Client: The target is the archaeal H/ACA RNA-protein complex protein Gar1.

Target sequence: MKFSKCFYRRNLLKALGNQSQITKTRHLLIRSRTLPEIYSAIVTEDRRKVGQVMDIIGPVMDPHILVKPTPQVLKNPELVEGKELFEMPSRPRRKRKWKKER

Starting minibinder: SSRELRRRLLELLRRVIRSAPEGMRRELRSFIEDIERAGDLDSAFRLRILERRDNIIVIAMRHRNFTFIFAIEVKGGRLTPLEVYVRRRAPQ

Here is the predicted structure of the unmutated complex.
């Protein structure tokens, strides 16, 4: 039996890198080669949610992603230390909008 | 003047794009193209002065979903953009 769209979406994770830290303001700051969408969920490789994208900031040559972490990550930063982090894409709004305009 | 500022901003952006991460390079190419085509930078990008301190001015230019922020040195009436930063905040 083939999996639902949930399995299909697991193959679409977008890597952000493994350079992150928890800031004094209780945010997860990720130094990233790629730019996620605002409000995207950030996950580990095993798809455990670690937070949500709130901001992109910094020099254009070295942008950083500011993430509101889950309470679990704040309590136990080892959940993200040194780990590769990923953007879990949301459903594309543009694709649904195209369908509706028929 | 506005033409001189445009030229200097483009010089900086063309330099930094070579070292920028891939995701940012796409955004910077779009910004550069639109600066080249714009008639007036203020109206095209809602140019704002954020800060004036000693010999530095900081300006913001909005482009699509990003705000690009330039630190510009002012010396003897000459404008020299030194750094460019990006900001994209979650809407409230």
């Amino acid at each position: 039996m083939k999996f639902s769209k949930c399995f299909y979406r697991r193959n679409l994770l977008k890597a952000l890198g493994n350079q992150s830290q928890i800031t004094k303001t209780r945010h997860l700051l990720i130094r990233s080669r790629t730019l996620p969408e605002i409000y995207s969920a950030i996950v580990t490789e095993d798809r455990r949610k670690v937070g949500q994208v709130m901001d992109i900031i910094g020099p254009v040559m070295d942008p950083h992603i500011l993430v509101k972490p889950t309470p679990q990550v704040l309590k136990n930063p080892e959940l993200v230390e040194g780990k590769e982090l990923f953007e879990m894409p949301s459903r594309p709004r543009r694709k649904r909008k195209w369908k509706k305009e028929r | 003047s506005s033409r001189e500022l445009r030229r200097r901003l483009l010089e900086l952006l063309r330099r930094v794009i070579r070292s920028a991460p891939e995701g940012m390079r796409r955004e910077l190419r779009s910004f550069i193209e639109d600066i080249e085509r714009a008639g007036d930078l203020d109206s095209a990008f809602r140019l704002r002065i954020l800060e004036r301190r000693d010999n530095i001015i900081v300006i913001a230019m909005r482009h699509r979903n990003f705000t690009f922020i330039f630190a510009i040195e002012v010396k003897g009436g000459r404008l020299t953009p030194l750094e460019v930063y990006v900001r994209r905040r979650a809407p409230q």

Consultant: Every structure and outcome here is a computed prediction, untested by experiment.

Client: How does the binder swap Val86Thr fare?

Consultant: Val86, in the binder's fourth strand, shares a backbone hydrogen bond with target Gly58 and rests against target Val60. The swap gives a predicted loss. Threonine keeps both contacts, though binder Ala90 lets go of target Tyr39 and Met54. The two side chains are similar in shape, so the hydroxyl probably suits this nonpolar spot less well than a methyl. The starting design remains the template, the best so far, on which each candidate is built.

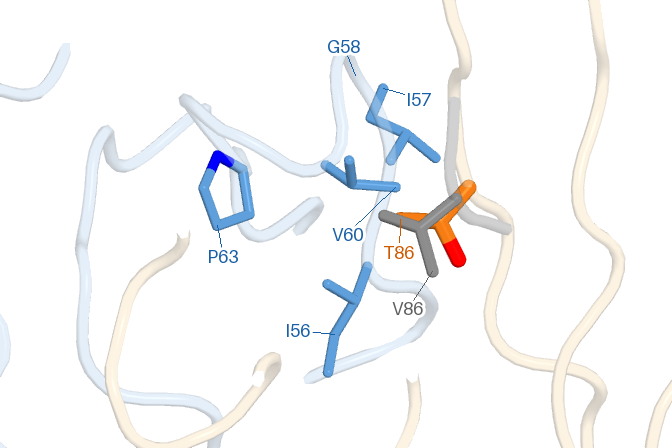
Val86Thr, with the old side chain gray, the new one orange, and target Ile56, Ile57, Gly58, Val60 and Pro63 blue. Each close-up shows one of several predicted models, with close polar atoms joined by dashes; the discussion ignores those that don't recur across predictions.

Client: What about Ala20Arg/Glu22Asp?

Consultant: Binder loop residue Ala20 grazes target Val60 and Met61, while Glu22, in the second helix, just reaches target Arg33. The predicted loss is large, and the binder has no reliable placement. Arginine may be too bulky for position 20, but the two swaps cannot be judged separately.

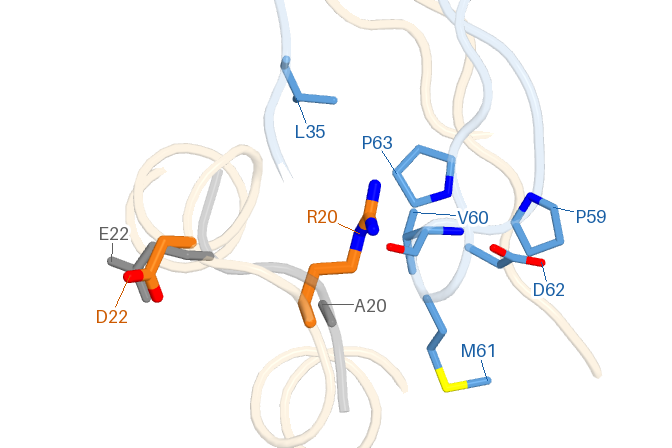
Ala20Arg/Glu22Asp laid onto the template's pose, near target Leu35, Val60, Met61 and Pro63.

Client: And Met24Leu/Val86Ala?

Consultant: Met24, in the binder's second helix, lies against target Leu35, Val60 and Pro63, and Val86 meets target Gly58 and Val60. This candidate suffers a large predicted loss, leaving its position uncertain. Shortening both side chains may loosen the packing around target Val60, though either swap could be responsible.

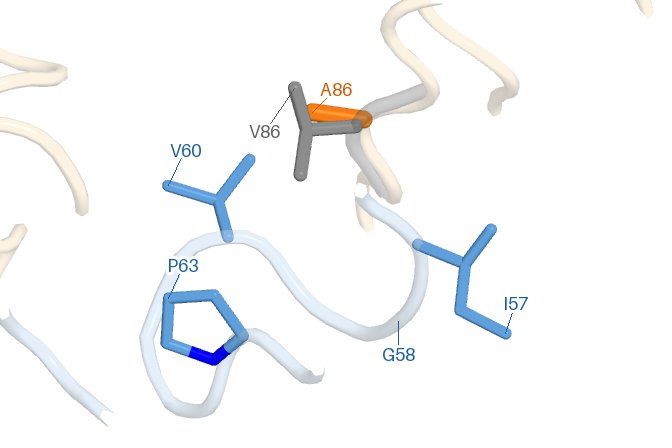
Val86Ala beside target Ile57, Gly58, Val60 and Pro63.

Client: What happens with Val86Pro/Arg88Ala?

Consultant: Binder Val86 pairs with target Gly58. In the following loop, Arg88 forms a salt bridge with target Glu37, touches Ile38 and Ile56, and bonds backbone to backbone with Ile56. A large loss is predicted, with no dependable pose. Proline lacks the backbone NH used in strand pairing, which makes it a suspect, but this pair alone cannot settle that.

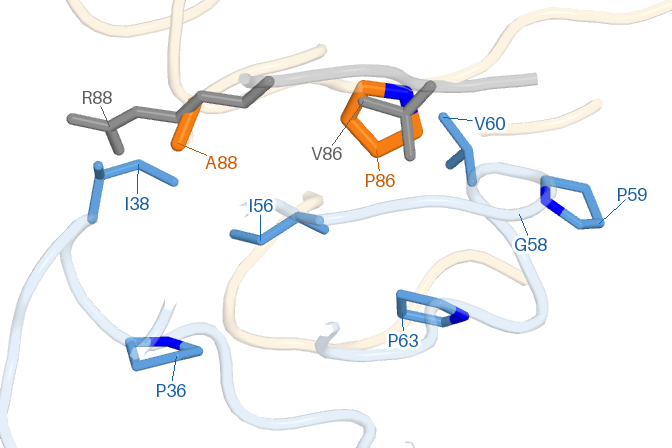
Val86Pro/Arg88Ala with target Ile38, Ile56, Gly58 and Val60.

Client: How about Glu22Tyr/Ala90Met?

Consultant: Binder Glu22 brushes target Arg33. Ala90, in the binder's tail, touches target Tyr39 and Met54 and bonds to the latter's backbone. The prediction is essentially unchanged, so the template stays. Tyr22 still only brushes Arg33, Met90 keeps just a faint touch on Tyr39, and binder Pro91 loses its hydrogen bond there. Those tail contacts may matter little.

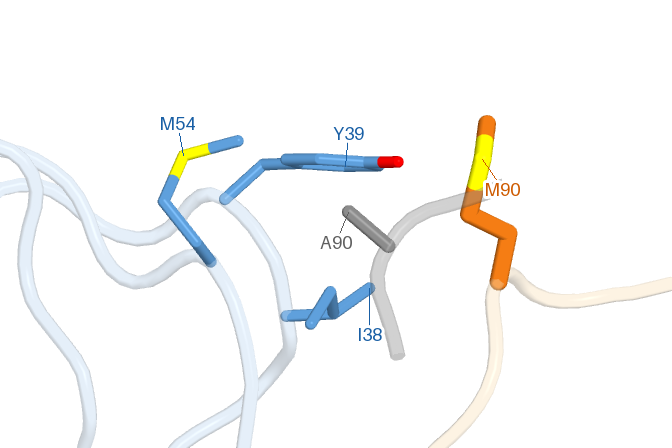
Ala90Met near target Ile38, Tyr39 and Met54.

Client: What does Arg89Ala/Pro91Lys do?

Consultant: In the binder's tail, Arg89 forms a salt bridge with target Asp55, and Pro91 rests on target Tyr39 and hydrogen-bonds to it. The result is a predicted loss. Neither replacement holds a lasting contact, and binder Arg87 and Arg88 shed some packing. The missing salt bridge could contribute, but its share is unknown.

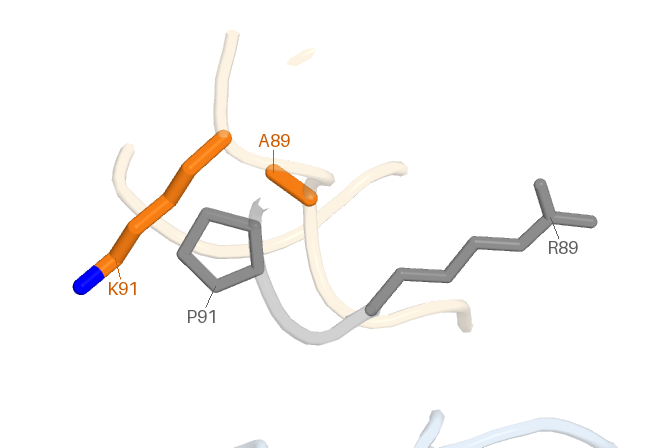
Arg89Ala/Pro91Lys, with the old binder laid onto the new pose and no target residue close enough to draw.

Client: And Arg88Ala by itself?

Consultant: Binder Arg88 has that salt bridge to target Glu37, plus its contacts with Ile38 and Ile56. Here there is a large predicted gain, and this candidate becomes the template. Ala88 gives up the salt bridge, keeps the other contacts and adds a backbone hydrogen bond to target Asp55, while binder Val86 shifts from target Val60 to Ile57. A small side chain may let the strand settle better. The Asp55 bond alone is an unlikely explanation, since it also appears in candidates that do not improve. This also points to proline as the trouble in Val86Pro/Arg88Ala.

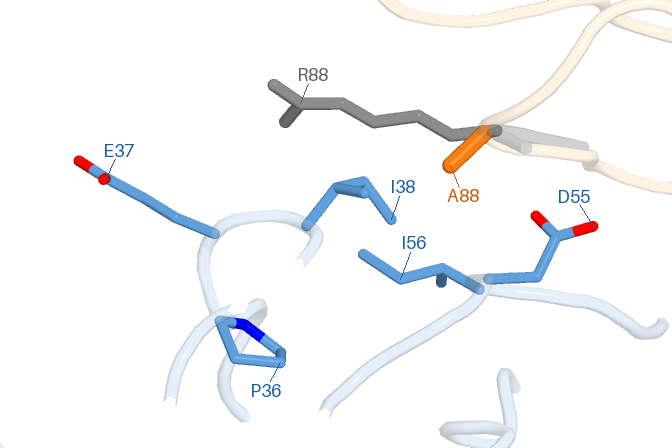
Arg88Ala among target Pro36, Glu37, Ile38, Asp55 and Ile56.

Client: What comes of Asp54Gly?

Consultant: Binder Asp54 sits in a loop with no stable contact with Gar1. The prediction holds level, and the swap is not kept. Glycine makes no contact either, as suits a position outside the interface.

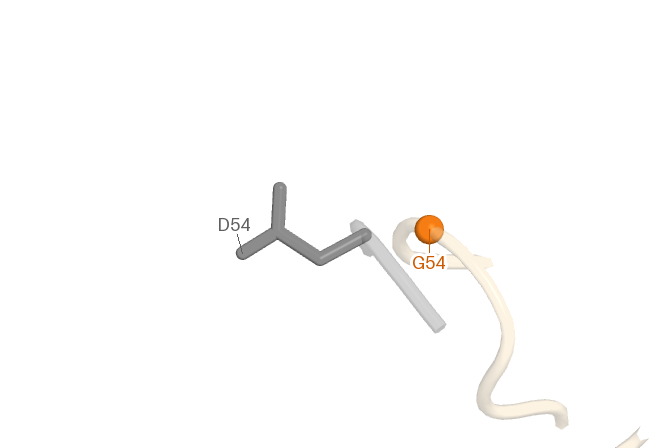
Asp54Gly, with no target residue near enough to show.

Client: How does Pro21Phe turn out?

Consultant: Pro21, in the loop before the binder's second helix, nestles against target Arg33, Met61 and Pro63. Replacing it brings a large predicted loss. Phenylalanine keeps Arg33 and Pro63 but loses Met61, and binder Ala88 loses its bond to target Asp55. Proline's compact, rigid ring probably shapes the loop to fit this surface.

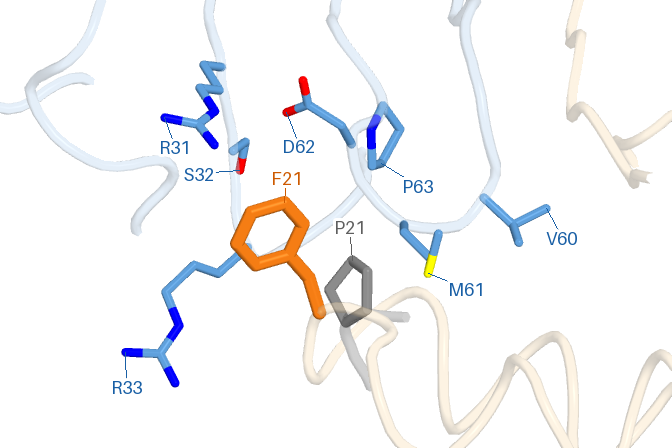
Pro21Phe beside target Arg33, Val60, Met61 and Pro63.

Client: And Ala20Val/Pro21Asp?

Consultant: Binder Ala20 lightly touches target Val60 and Met61, next to Pro21 on target Arg33, Met61 and Pro63. This pair comes out as a predicted loss. Val20 sits more fully on Val60 and Met61, but Asp21 retains only Arg33, and binder Gly23 loses its backbone bond to that residue. Removing proline may again disturb the loop, though valine's own effect is unresolved.

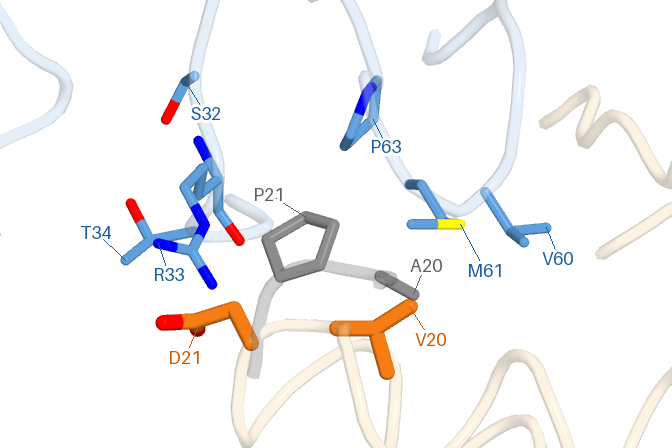
Ala20Val/Pro21Asp with target Arg33, Val60, Met61 and Pro63.

Client: What about Phe66Glu/Tyr85His?

Consultant: Phe66, in the binder's third strand, covers target Leu35 and Ile56, and Tyr85, in the fourth, lies over target Gly58 and Pro59. The candidate shows a large predicted loss and cannot be placed with confidence. A carboxylate would be a poor partner for leucine and isoleucine, and histidine offers a smaller ring, so either could hurt.

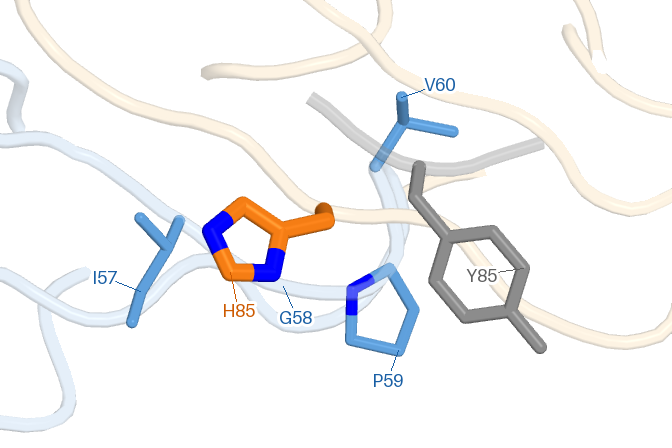
Tyr85His laid onto the template's pose, by target Ile57, Gly58, Pro59 and Val60.

Client: Where does Phe68Asn/Arg87Leu land?

Consultant: Phe68, in the binder's third strand, presses on target Val60. Arg87, in the fourth, forms a salt bridge with target Asp55 and leans on Ile57. Together the swaps cause a large predicted loss, with no trustworthy pose. They remove a hydrophobic ring and a charge pair at once, and both may count.

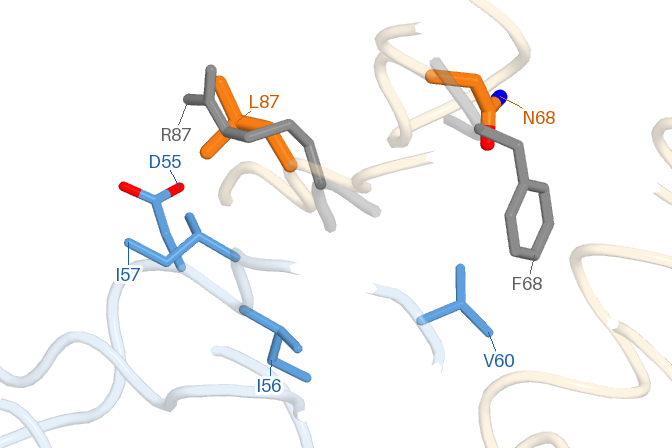
Phe68Asn/Arg87Leu near target Asp55, Ile56, Ile57 and Val60.

Client: What of Phe68Trp?

Consultant: Binder Phe68 has target Val60 as its partner. The swap produces a large predicted loss. Tryptophan still reaches Val60, but binder Phe66 comes off target Leu35, and binder Val86 off target Ile57. The bigger ring seems to displace its neighbours, suggesting that size matters here as well as hydrophobicity.

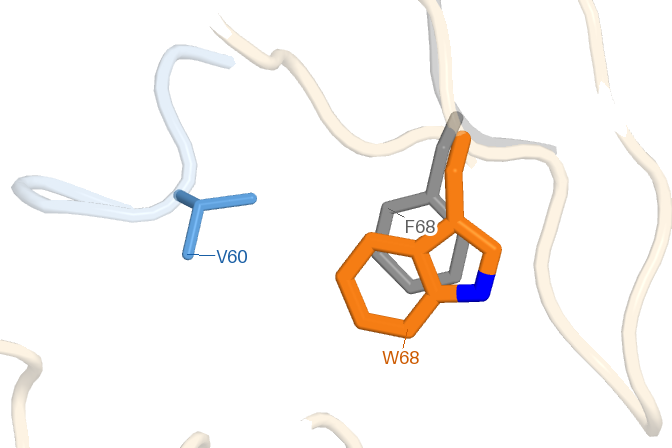
Phe68Trp next to target Val60.

Client: And Phe68Asp/Tyr85Leu?

Consultant: These binder rings cover adjoining target residues, Phe68 on Val60 and Tyr85 on Gly58 and Pro59. The loss predicted is large, and no clear binding arrangement emerges. Burying a charge beside valine is probably costly, although leucine may also be a poor substitute for tyrosine's flat face.

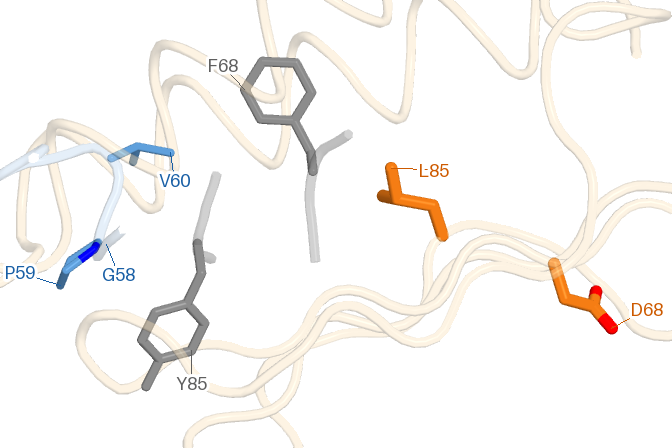
Phe68Asp/Tyr85Leu laid onto the template's pose, with target Gly58, Pro59 and Val60.

Client: How does Ser19Glu/Arg46Gly compare?

Consultant: Ser19, in the binder's first helix, touches target Met61, while binder loop residue Arg46 has no regular partner on Gar1. Neither gain nor loss is predicted, and the template stands. Glu19 only skims Met61, Gly46 stays out of contact, and binder Ala88 loses its packing on target Ile56. Close contact at position 19 appears dispensable.

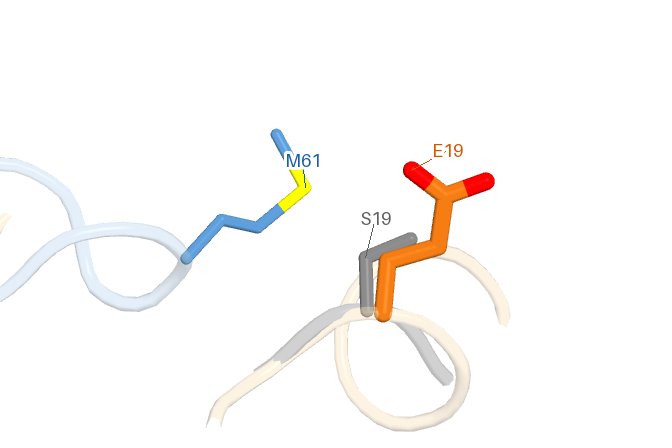
Ser19Glu beside target Met61.

Client: What follows from Met24Trp?

Consultant: Binder Met24 fits among target Leu35, Val60 and Pro63. A large predicted loss follows, and the binder's placement becomes unreliable. A flexible methionine can probably adapt to a space that cannot take tryptophan's rigid double ring.

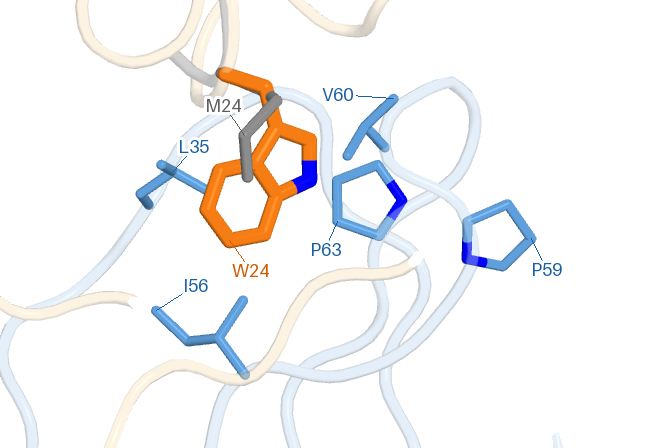
Met24Trp laid onto the template's pose, among target Leu35, Ile56, Val60 and Pro63.

Client: What about Arg3Glu/Asn65Arg?

Consultant: Neither Arg3, in the binder's first helix, nor Asn65, in the loop before its third strand, holds a contact with Gar1. The pair yields a predicted gain, and both swaps join the template. Arg65 hydrogen-bonds to the backbone of target Leu35 and Pro36 and forms a salt bridge with Glu37, while Glu3 stays off the target. That makes Arg65 the likelier contributor, though neither swap is seen alone.

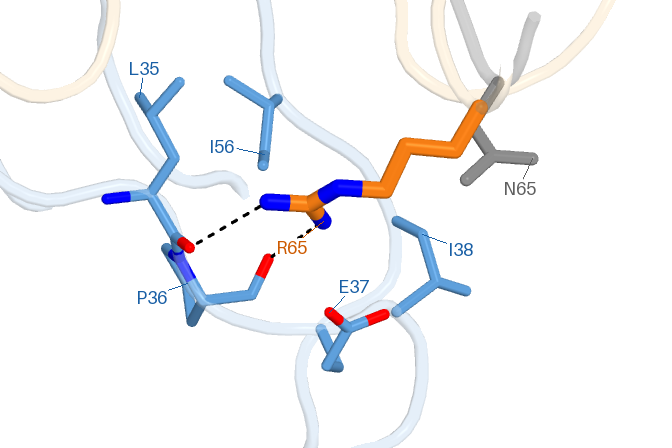
Asn65Arg with target Leu35, Pro36, Glu37, Ile38 and Ile56.

Client: And Glu22Leu/Arg65Tyr?

Consultant: Binder Glu22 grazes target Arg33, and Arg65 has those links to target Leu35, Pro36 and Glu37. This one registers a predicted loss. Leu22 remains marginal, while Tyr65 finds no lasting contact. Since position 22 accepts tyrosine in an earlier pair, losing arginine's charge and hydrogen bonds is the more plausible cause.

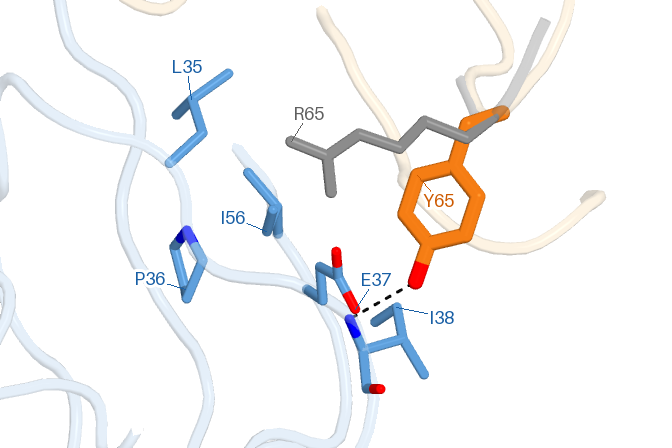
Arg65Tyr near target Leu35, Pro36, Glu37, Ile38 and Ile56.

Client: Which design is best overall?

Consultant: The one carrying Arg3Glu/Asn65Arg/Arg88Ala, a large predicted gain over the start, with a confidently modelled interface.

Its sequence: SSEELRRRLLELLRRVIRSAPEGMRRELRSFIEDIERAGDLDSAFRLRILERRDNIIVIAMRHRRFTFIFAIEVKGGRLTPLEVYVRARAPQ

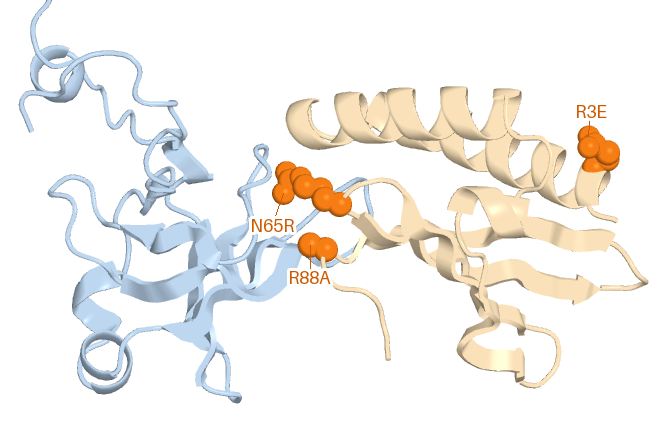
The whole final complex, with Gar1 pale blue, the binder pale orange and the side chains from Arg3Glu/Asn65Arg/Arg88Ala as orange spheres.

Client: So what does Gar1 want from a binder?

Consultant: The predictions favor a binder strand paired along the target's Asp55 to Val60 stretch, with backbone bonds from binder Val84, Val86 and Ala88 to target Val60, Gly58 and Ile56 respectively. Valine suits position 86, and alanine is much preferred to arginine at 88, even at the price of a salt bridge. Binder Tyr85 covers target Gly58 and Pro59, while binder Arg87 and Arg89 meet target Asp55, though these three are changed only in pairs.

They also favor closely fitted nonpolar side chains around target Leu35, Val60, Met61 and Pro63. On the binder, that means a compact proline at 21, a flexible methionine at 24 and phenylalanines at 66 and 68, supported by the unvaried Val16 and Leu28. At the rim, an arginine at 65 reaching target Glu37 appears helpful, while binder positions 19, 46, 54 and 90 look tolerant.

The predictions argue against larger rings at 21, 24 or 68, and against threonine or proline at 86. Less certainly, because the evidence comes from paired swaps, they discourage charged or polar replacements at 21, 66 and 68.